# Designing a minibinder for ribosomal RNA small subunit methyltransferase G

The target is ribosomal RNA small subunit methyltransferase G from Mycobacterium.

Target sequence: MTQPLDDAASAIFGPRLELAQCYADWLGTAGVERGLLGPREVDRLWERHVLNSAVIGELLDHGERVVDIGSGAGLPALPLAIARHDLQVVLLEPMLRRVEFLQEVVTDLGLAVEVVRGRAEERSVRERLGGSDAAVSRAVAALDKLAKWSMPLLKREGRMLAIKRGASSR

Starting minibinder: MDILFILRYDAEGRLVLSSSDREALERFVREDFPLPPGAERRMILEDAEGTQYAVEIRRGPDGERRITIREIRR

Predicted structure:
Amino acid sequence: MTQPLDDAASAIFGPRLELAQCYADWLGTAGVERGLLGPREVDRLWERHVLNSAVIGELLDHGERVVDIGSGAGLPALPLAIARHDLQVVLLEPMLRRVEFLQEVVTDLGLAVEVVRGRAEERSVRERLGGSDAAVSRAVAALDKLAKWSMPLLKREGRMLAIKRGASSR
Amino acid sequence: MDILFILRYDAEGRLVLSSSDREALERFVREDFPLPPGAERRMILEDAEGTQYAVEIRRGPDGERRITIREIRR
């Protein structure tokens, strides 16, 4: 067994495992073609991106509203939305070409996920998305910047969940 | 290895940063909170066991940054 993918994936996604595979296929084909994911990341798509993103769901309560800041290719929020259909997921992304990719994926997979074009700093975004229960991000920025972007979108008791790569990853 | 950070405000409005990776928490205090001269910043660090540490970062009268970290006991 090259990896325990089937067991972990089944535990996380349950009856939605096929949708998760469809998302992984989107990443490995159109995601690479459109420059959202490097070609060398295709071999590790499942364990590095899809499964790692979905486990954030363990930290979220039923029915919470979750905004993904700088969603890019939809990580971490699309795997999360596939695993947790009770969540109200919004993908926030400023770049039109990335928004187009996200909308195509959301439509193809039949997901009840909203895609919003904009930056967290914009007043219109804060008015539309304010009061969210949680913000999520696969963060590459310093945590003080992530806090500056996320806290205005959150309700008082809300929190930001950031996944950051460790220093020794290659 | 991916590291999960959680950022929130507590009931008193203080910024709390938590992670299961203690070394990563300390690194972010050193690197992620630059401070202009004459300013100070306060926040809480929380480790995987729920232990909280009060952090104060300030620029002293000699212009140097000083970081104070104290465990909060209940």

All structures and binding changes described here are computational predictions, not measurements.

## Round 1: L4Y + D32E + F33W

L4Y + D32E + F33W gives a poorer predicted binder than the starting design, which remains the baseline, the best design so far. In the binder's first strand, L4 rests against target L59 and L161, whereas the larger, more polar tyrosine keeps only L59. Helix residue 32 loses its faint touch on target D144, while the loop tryptophan at 33 adds target L143. Binder D2 also loses its salt bridge to target R138. Any of the three replacements could be responsible.

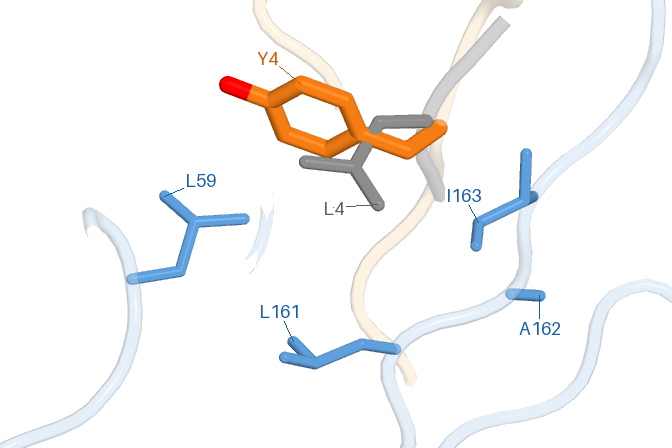
L4Y beside target L59 and L161, with the old side chain gray, the new one orange and target residues blue. In every panel, a dashed line is a polar contact in that particular model; the discussion ignores those that don't recur across predictions.

## Round 2: L7Q

With L7Q, the design is a much poorer predicted binder, and the baseline stays. Binder L7, in the first strand, lies against target A147 and M151 and forms a backbone hydrogen bond with target M160. The glutamine variant cannot be placed reliably on the target, probably because a polar amide suits this hydrophobic patch badly.

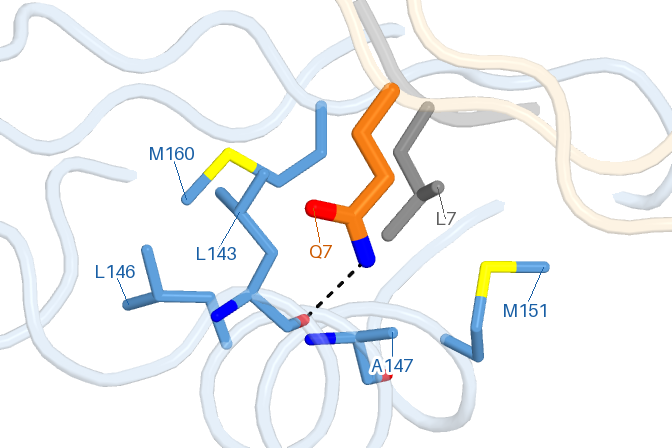
L7Q near target A147, M151 and M160.

## Round 3: P34D

P34D makes a better predicted binder and becomes the baseline. The loop proline only grazes target D144, and the aspartate only grazes target A142 and D144. The gains lie elsewhere: binder D2 and D32 form salt bridges with target R48 and K164, respectively, and binder L15 meets target A147. The effect seems indirect, perhaps because removing the rigid proline lets the neighboring residues settle differently.

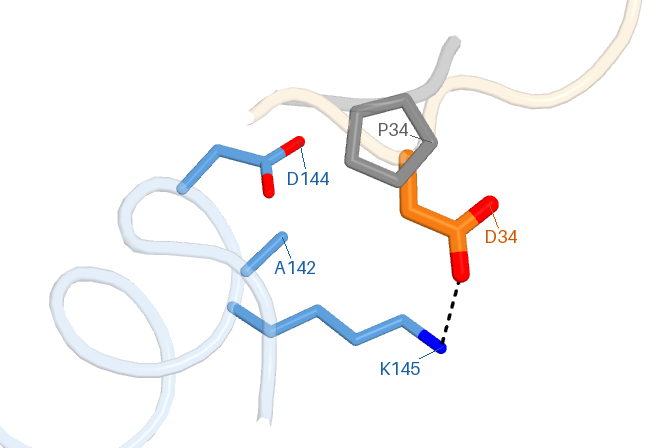
P34D near target A142, D144 and K145, with the old binder laid onto the new pose.

## Round 4: D2N + R8Y + F33W

D2N + R8Y + F33W yields a far poorer predicted binder and is dropped. In the baseline, first-strand D2 pairs with target R48 and hydrogen-bonds to target N52, while binder R8 lies along target R159 and loop residue F33 against target D144. The variant has no dependable binding position. Asparagine removes a charge and the other replacements introduce larger rings, but their effects cannot be separated.

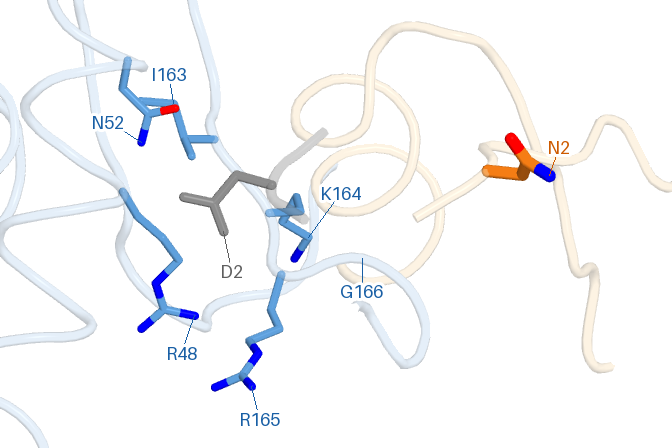
D2N near target R48, N52 and I163, with the variant laid onto the earlier design's pose.

## Round 5: I3H

The I3H variant is about as good a predicted binder as the baseline, which is retained. Histidine gives up the isoleucine's contact with target G166 but preserves the backbone hydrogen bond to target K164. This first-strand position appears to contribute mainly through its backbone.

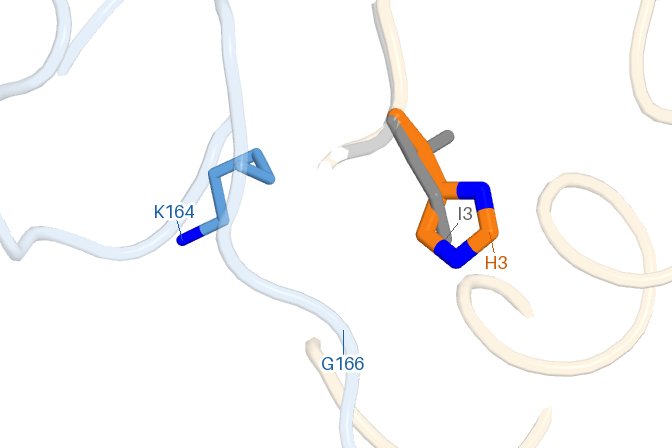
I3H beside target K164 and G166.

## Round 6: D2Q + I6V + D32A + F33G

A much poorer predicted binder results from D2Q + I6V + D32A + F33G, so none is kept. The binder docks differently, and all four positions lose lasting contact with the target. Gone are the salt bridges from binder D2 and D32 to target R48 and K164, the fit of binder I6 against target R159 and L161, and that of binder F33 against target D144. Removing two charges and shrinking two hydrophobic side chains probably takes away too many anchors at once.

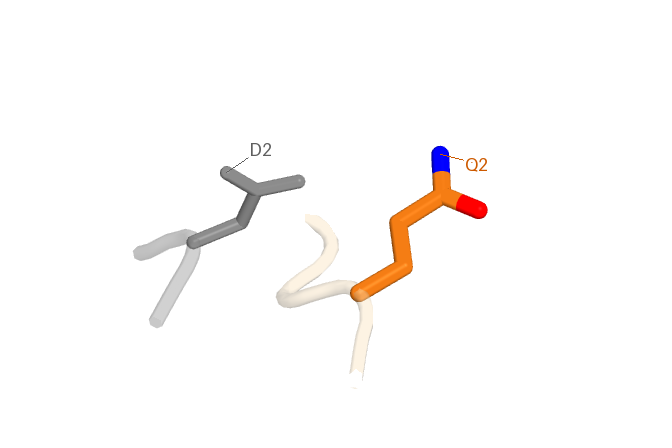
D2Q, with the old binder laid onto the new pose and no target residue close enough to draw.

## Round 7: L4K + F5K + F28E + R41L

L4K + F5K + F28E + R41L is also a far poorer predicted binder, and the baseline stands. The two lysines lose the first strand's contacts with target L161, A162 and K164, including a backbone hydrogen bond. In a different docking arrangement, helix residue E28 pairs with target K164, and L41, in the third strand, meets target L143 and M160. These new contacts apparently cannot make up for dislodging the first strand.

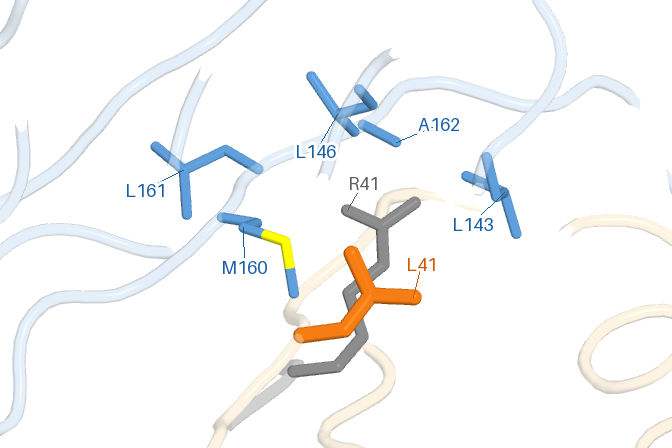
R41L near target L143, L146 and M160, with the old binder laid onto the new pose.

## Round 8: D2W + Y9F + D32M

Combining D2W + Y9F + D32M produces a much poorer predicted binder, which is set aside. Binder W2 trades the salt bridge to target R48 for broad contact with target N52, R138 and I163 through R165. Binder F9 still meets target M151. Methionine at 32 cannot reproduce the aspartate's salt bridge to target K164 or its hydrogen bond to the target L143 backbone, and the binder shifts. Those lost polar links may outweigh the tryptophan's added contact.

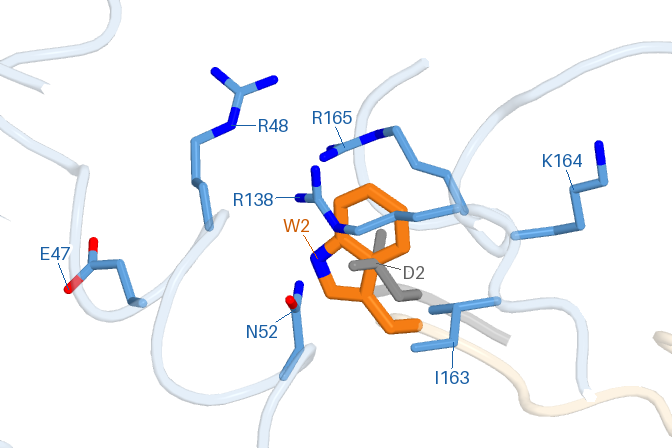
D2W among target R48, N52, R138, I163 and R165.

## Round 9: R27F

R27F is neither a better nor a poorer predicted binder, so the baseline is unchanged. The helix arginine only brushes target A167, and phenylalanine makes no persistent contact. Binder L15 loses target A147 without evident cost. Position 27 seems peripheral in this design.

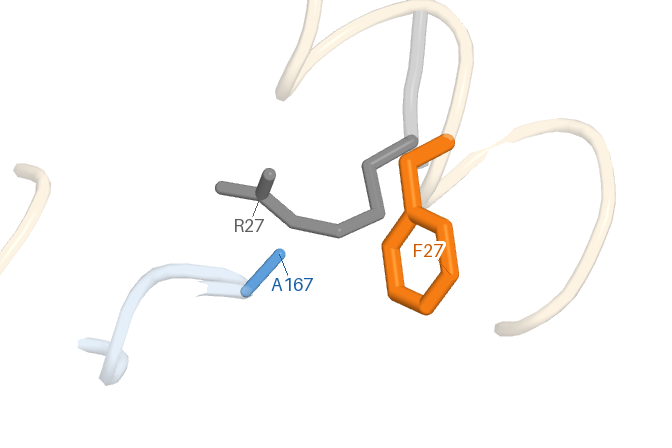
R27F near target A167.

## Round 10: I3H + F5L + R27F

Together, I3H + F5L + R27F make a better predicted binder, and all three enter the baseline. Binder H3 keeps its backbone bond to target K164. Binder L5 retains the phenylalanine's contacts with target A162 and K164 and adds target L143, while binder F27 now rests on target A167. A compact leucine may fit well beside target L143. Since I3H and R27F are each neutral alone, F5L is a plausible contributor, but the gain may require the combination.

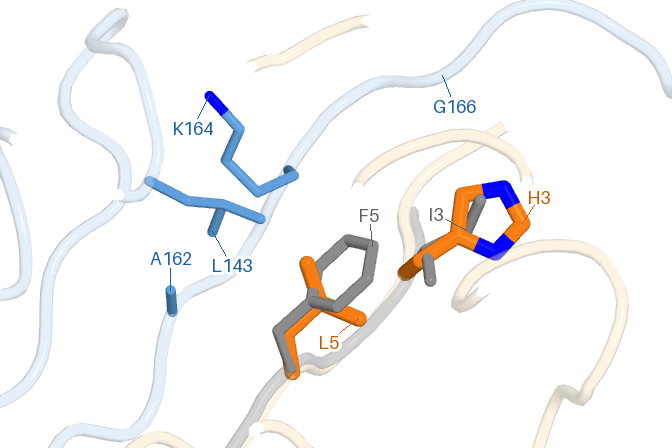
F5L and I3H with target L143, A162, K164 and G166.

## Round 11: H3V + L7H + E23Y + D32L

H3V + L7H + E23Y + D32L leaves a far poorer predicted binder and is not adopted. No reliable complex emerges. Histidine puts a polar ring where binder L7 meets target A147 and M160, echoing round 2, and leucine at 32 cannot form a salt bridge to target K164. These are likelier causes than the changes at position 3, which bonds through its backbone, or helix position 23, which has no regular target contact.

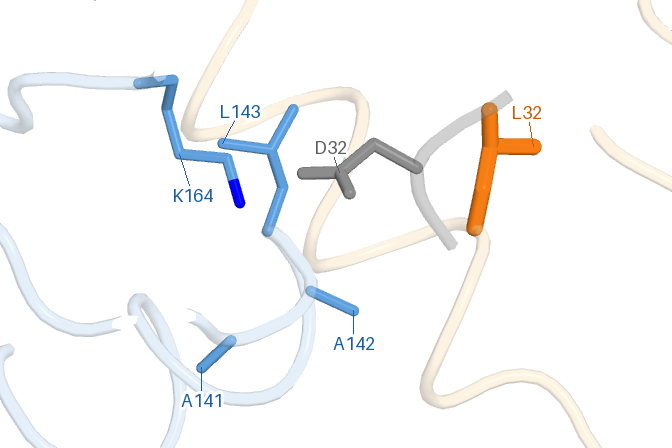
D32L near target A142, L143 and K164, with the variant laid onto the earlier design's pose.

## Round 12: D2P + F28L + D32E + L35Y

The design carrying D2P + F28L + D32E + L35Y is a much poorer predicted binder and is discarded. Binder P2 touches target N52 but loses target R48 and I163. Binder L28 still meets target K164, and loop residue Y35 makes no stable contact. Binder E32 keeps the salt bridge to target K164 but loses the hydrogen bonds to target L143, while binder L5 and L15 lose hydrophobic contacts. Proline, which fits strands poorly, is one possible cause of this widespread loosening.

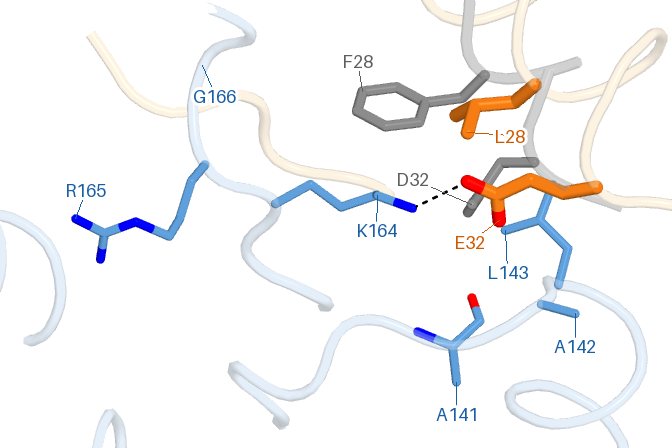
D32E and F28L near target A142, L143 and K164.

## Round 13: E40S

E40S is an essentially equivalent predicted binder, and the baseline holds. Neither side chain at this third-strand position engages the target. Binder D32 loses its contact with target A142 and binder D34 a hydrogen bond to target D144, apparently with little consequence.

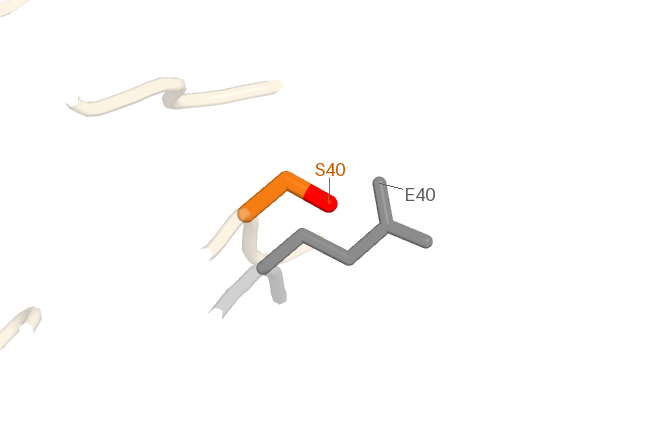
E40S, with no target residue close enough to draw.

## Round 14: D2Y + Y9M + A11P + R65L

D2Y + Y9M + A11P + R65L gives a better predicted binder, and all four are carried forward. Binder Y2 gives up the salt bridge but lies against target R48, I163 and R165 and hydrogen-bonds to target R138. Tyrosine plausibly suits these arginines by offering both a flat ring and a hydroxyl. Binder M9 maintains contact with target M151, loop residue P11 still skims target R156, and fifth-strand L65 stays clear of the target. Binder D32 switches its backbone hydrogen bond from target L143 to D144. The tyrosine shows the clearest change, though its effect is not isolated.

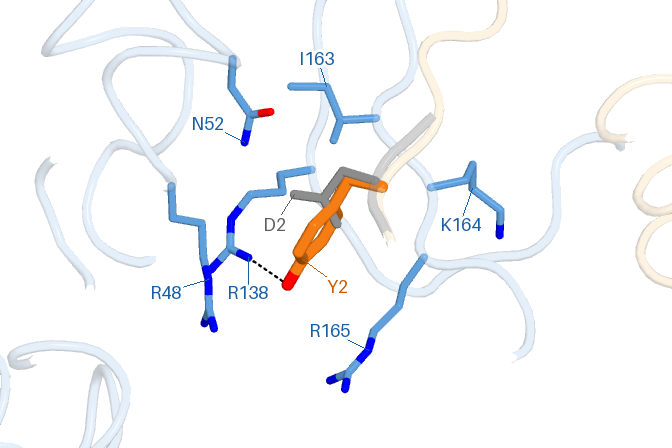
D2Y among target R48, R138, I163 and R165.

## Round 15: M1Y

M1Y turns the design into a far poorer predicted binder, so methionine stays. The binder's first residue keeps its backbone hydrogen bond to target G166. Farther away, binder L4 loses target V55 and binder D32 loses its backbone bond to target D144. These modest changes do not explain so large a drop.

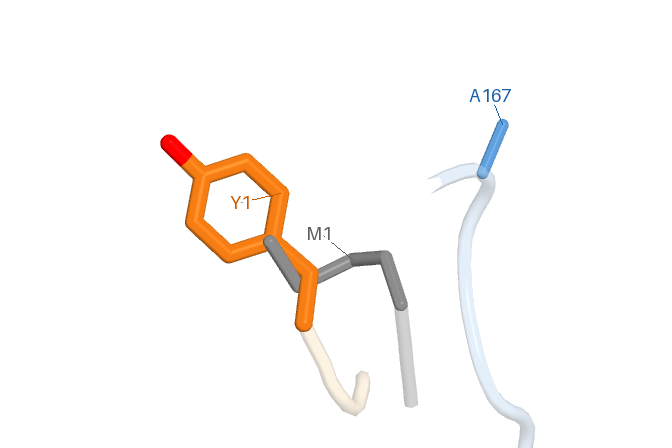
M1Y near target A167.

## Round 16: D32E + D34P + L35V + E49D

With D32E + D34P + L35V + E49D, the design is a comparable predicted binder, and the baseline is kept. Binder E32 reproduces the aspartate's contacts, including the salt bridge to target K164, suggesting that either acid can serve. Binder P34 rests against target D144 instead of hydrogen-bonding to it, and loop positions 35 and 49 remain uninvolved. Binder Y2 loses its bond to target R138 and binder L4 its contact with target V55, with no clear net penalty.

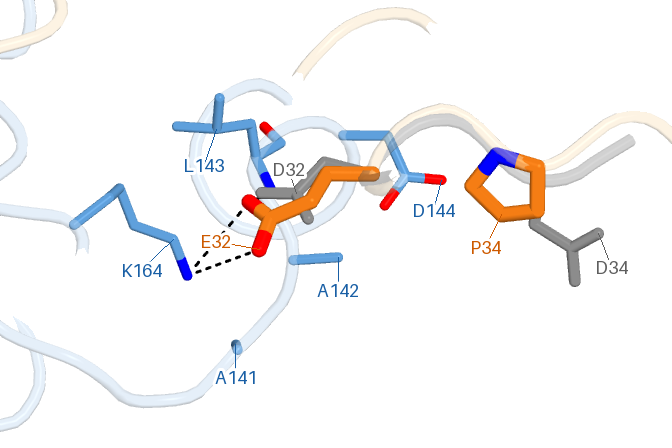
D32E and D34P near target A142, L143, D144 and K164.

## Round 17: F33Y

F33Y is a poorer predicted binder and is left out. Both rings at this loop position contact target L143 and D144. Although binder L7 gains target L146, binder L5 loses target L143 and binder D32 its backbone bond to target D144. The added hydroxyl may nudge the loop out of its preferred fit.

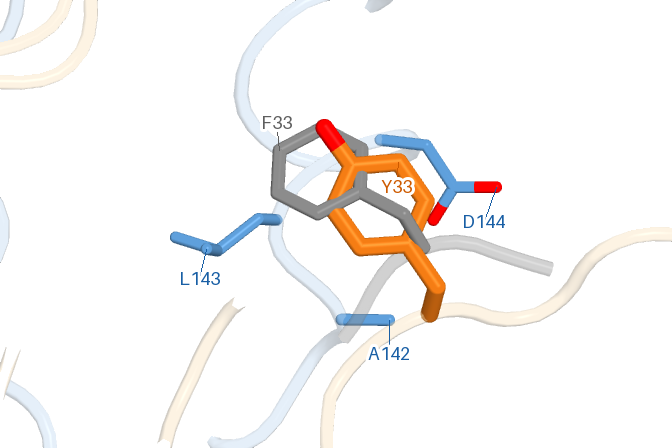
F33Y beside target A142, L143 and D144.

## What this target wants from a binder

The best design comes from round 14 and carries D2Y + I3H + F5L + Y9M + A11P + R27F + P34D + R65L. It is a far better predicted binder than the start, with a confidently modelled interface.

Final minibinder: MYHLLILRMDPEGRLVLSSSDREALEFFVREDFDLPPGAERRMILEDAEGTQYAVEIRRGPDGELRITIREIRR

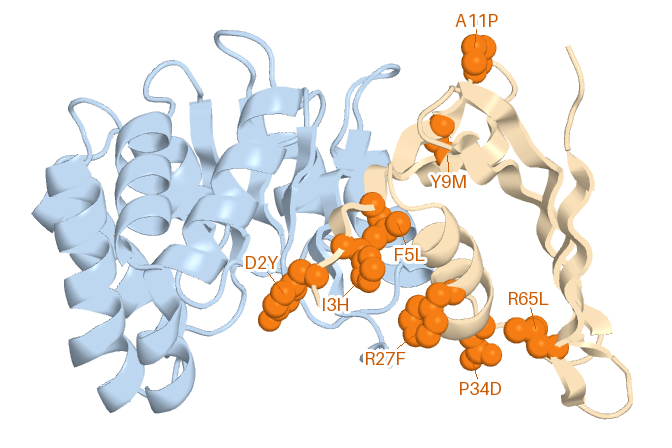
The final complex, with the target pale blue, the binder pale orange and side chains that differ from the start as orange spheres.

The predictions favor an edge strand whose positions 1, 3, 5 and 7 form backbone hydrogen bonds with target G166, K164, A162 and M160. Hydrophobic side chains line it: binder L4 and I6 against target L161, L5 and L7 against target L143, and M9 against target M151. At binder position 2, aspartate or tyrosine can engage the target's arginines, with tyrosine in the best design.

Beside the strand, the predictions favor an acid at binder position 32 to pair with target K164, and phenylalanines at 28 and 33 against target L143. Binder positions 3, 27 and 40 tolerate the single replacements tried.

The clearest things to avoid are a polar residue at binder position 7 and tyrosine at 1 or 33. Lysines at 4 and 5, proline at 2 and uncharged residues at 32 also accompany much poorer predicted binding, though only in combination with other replacements.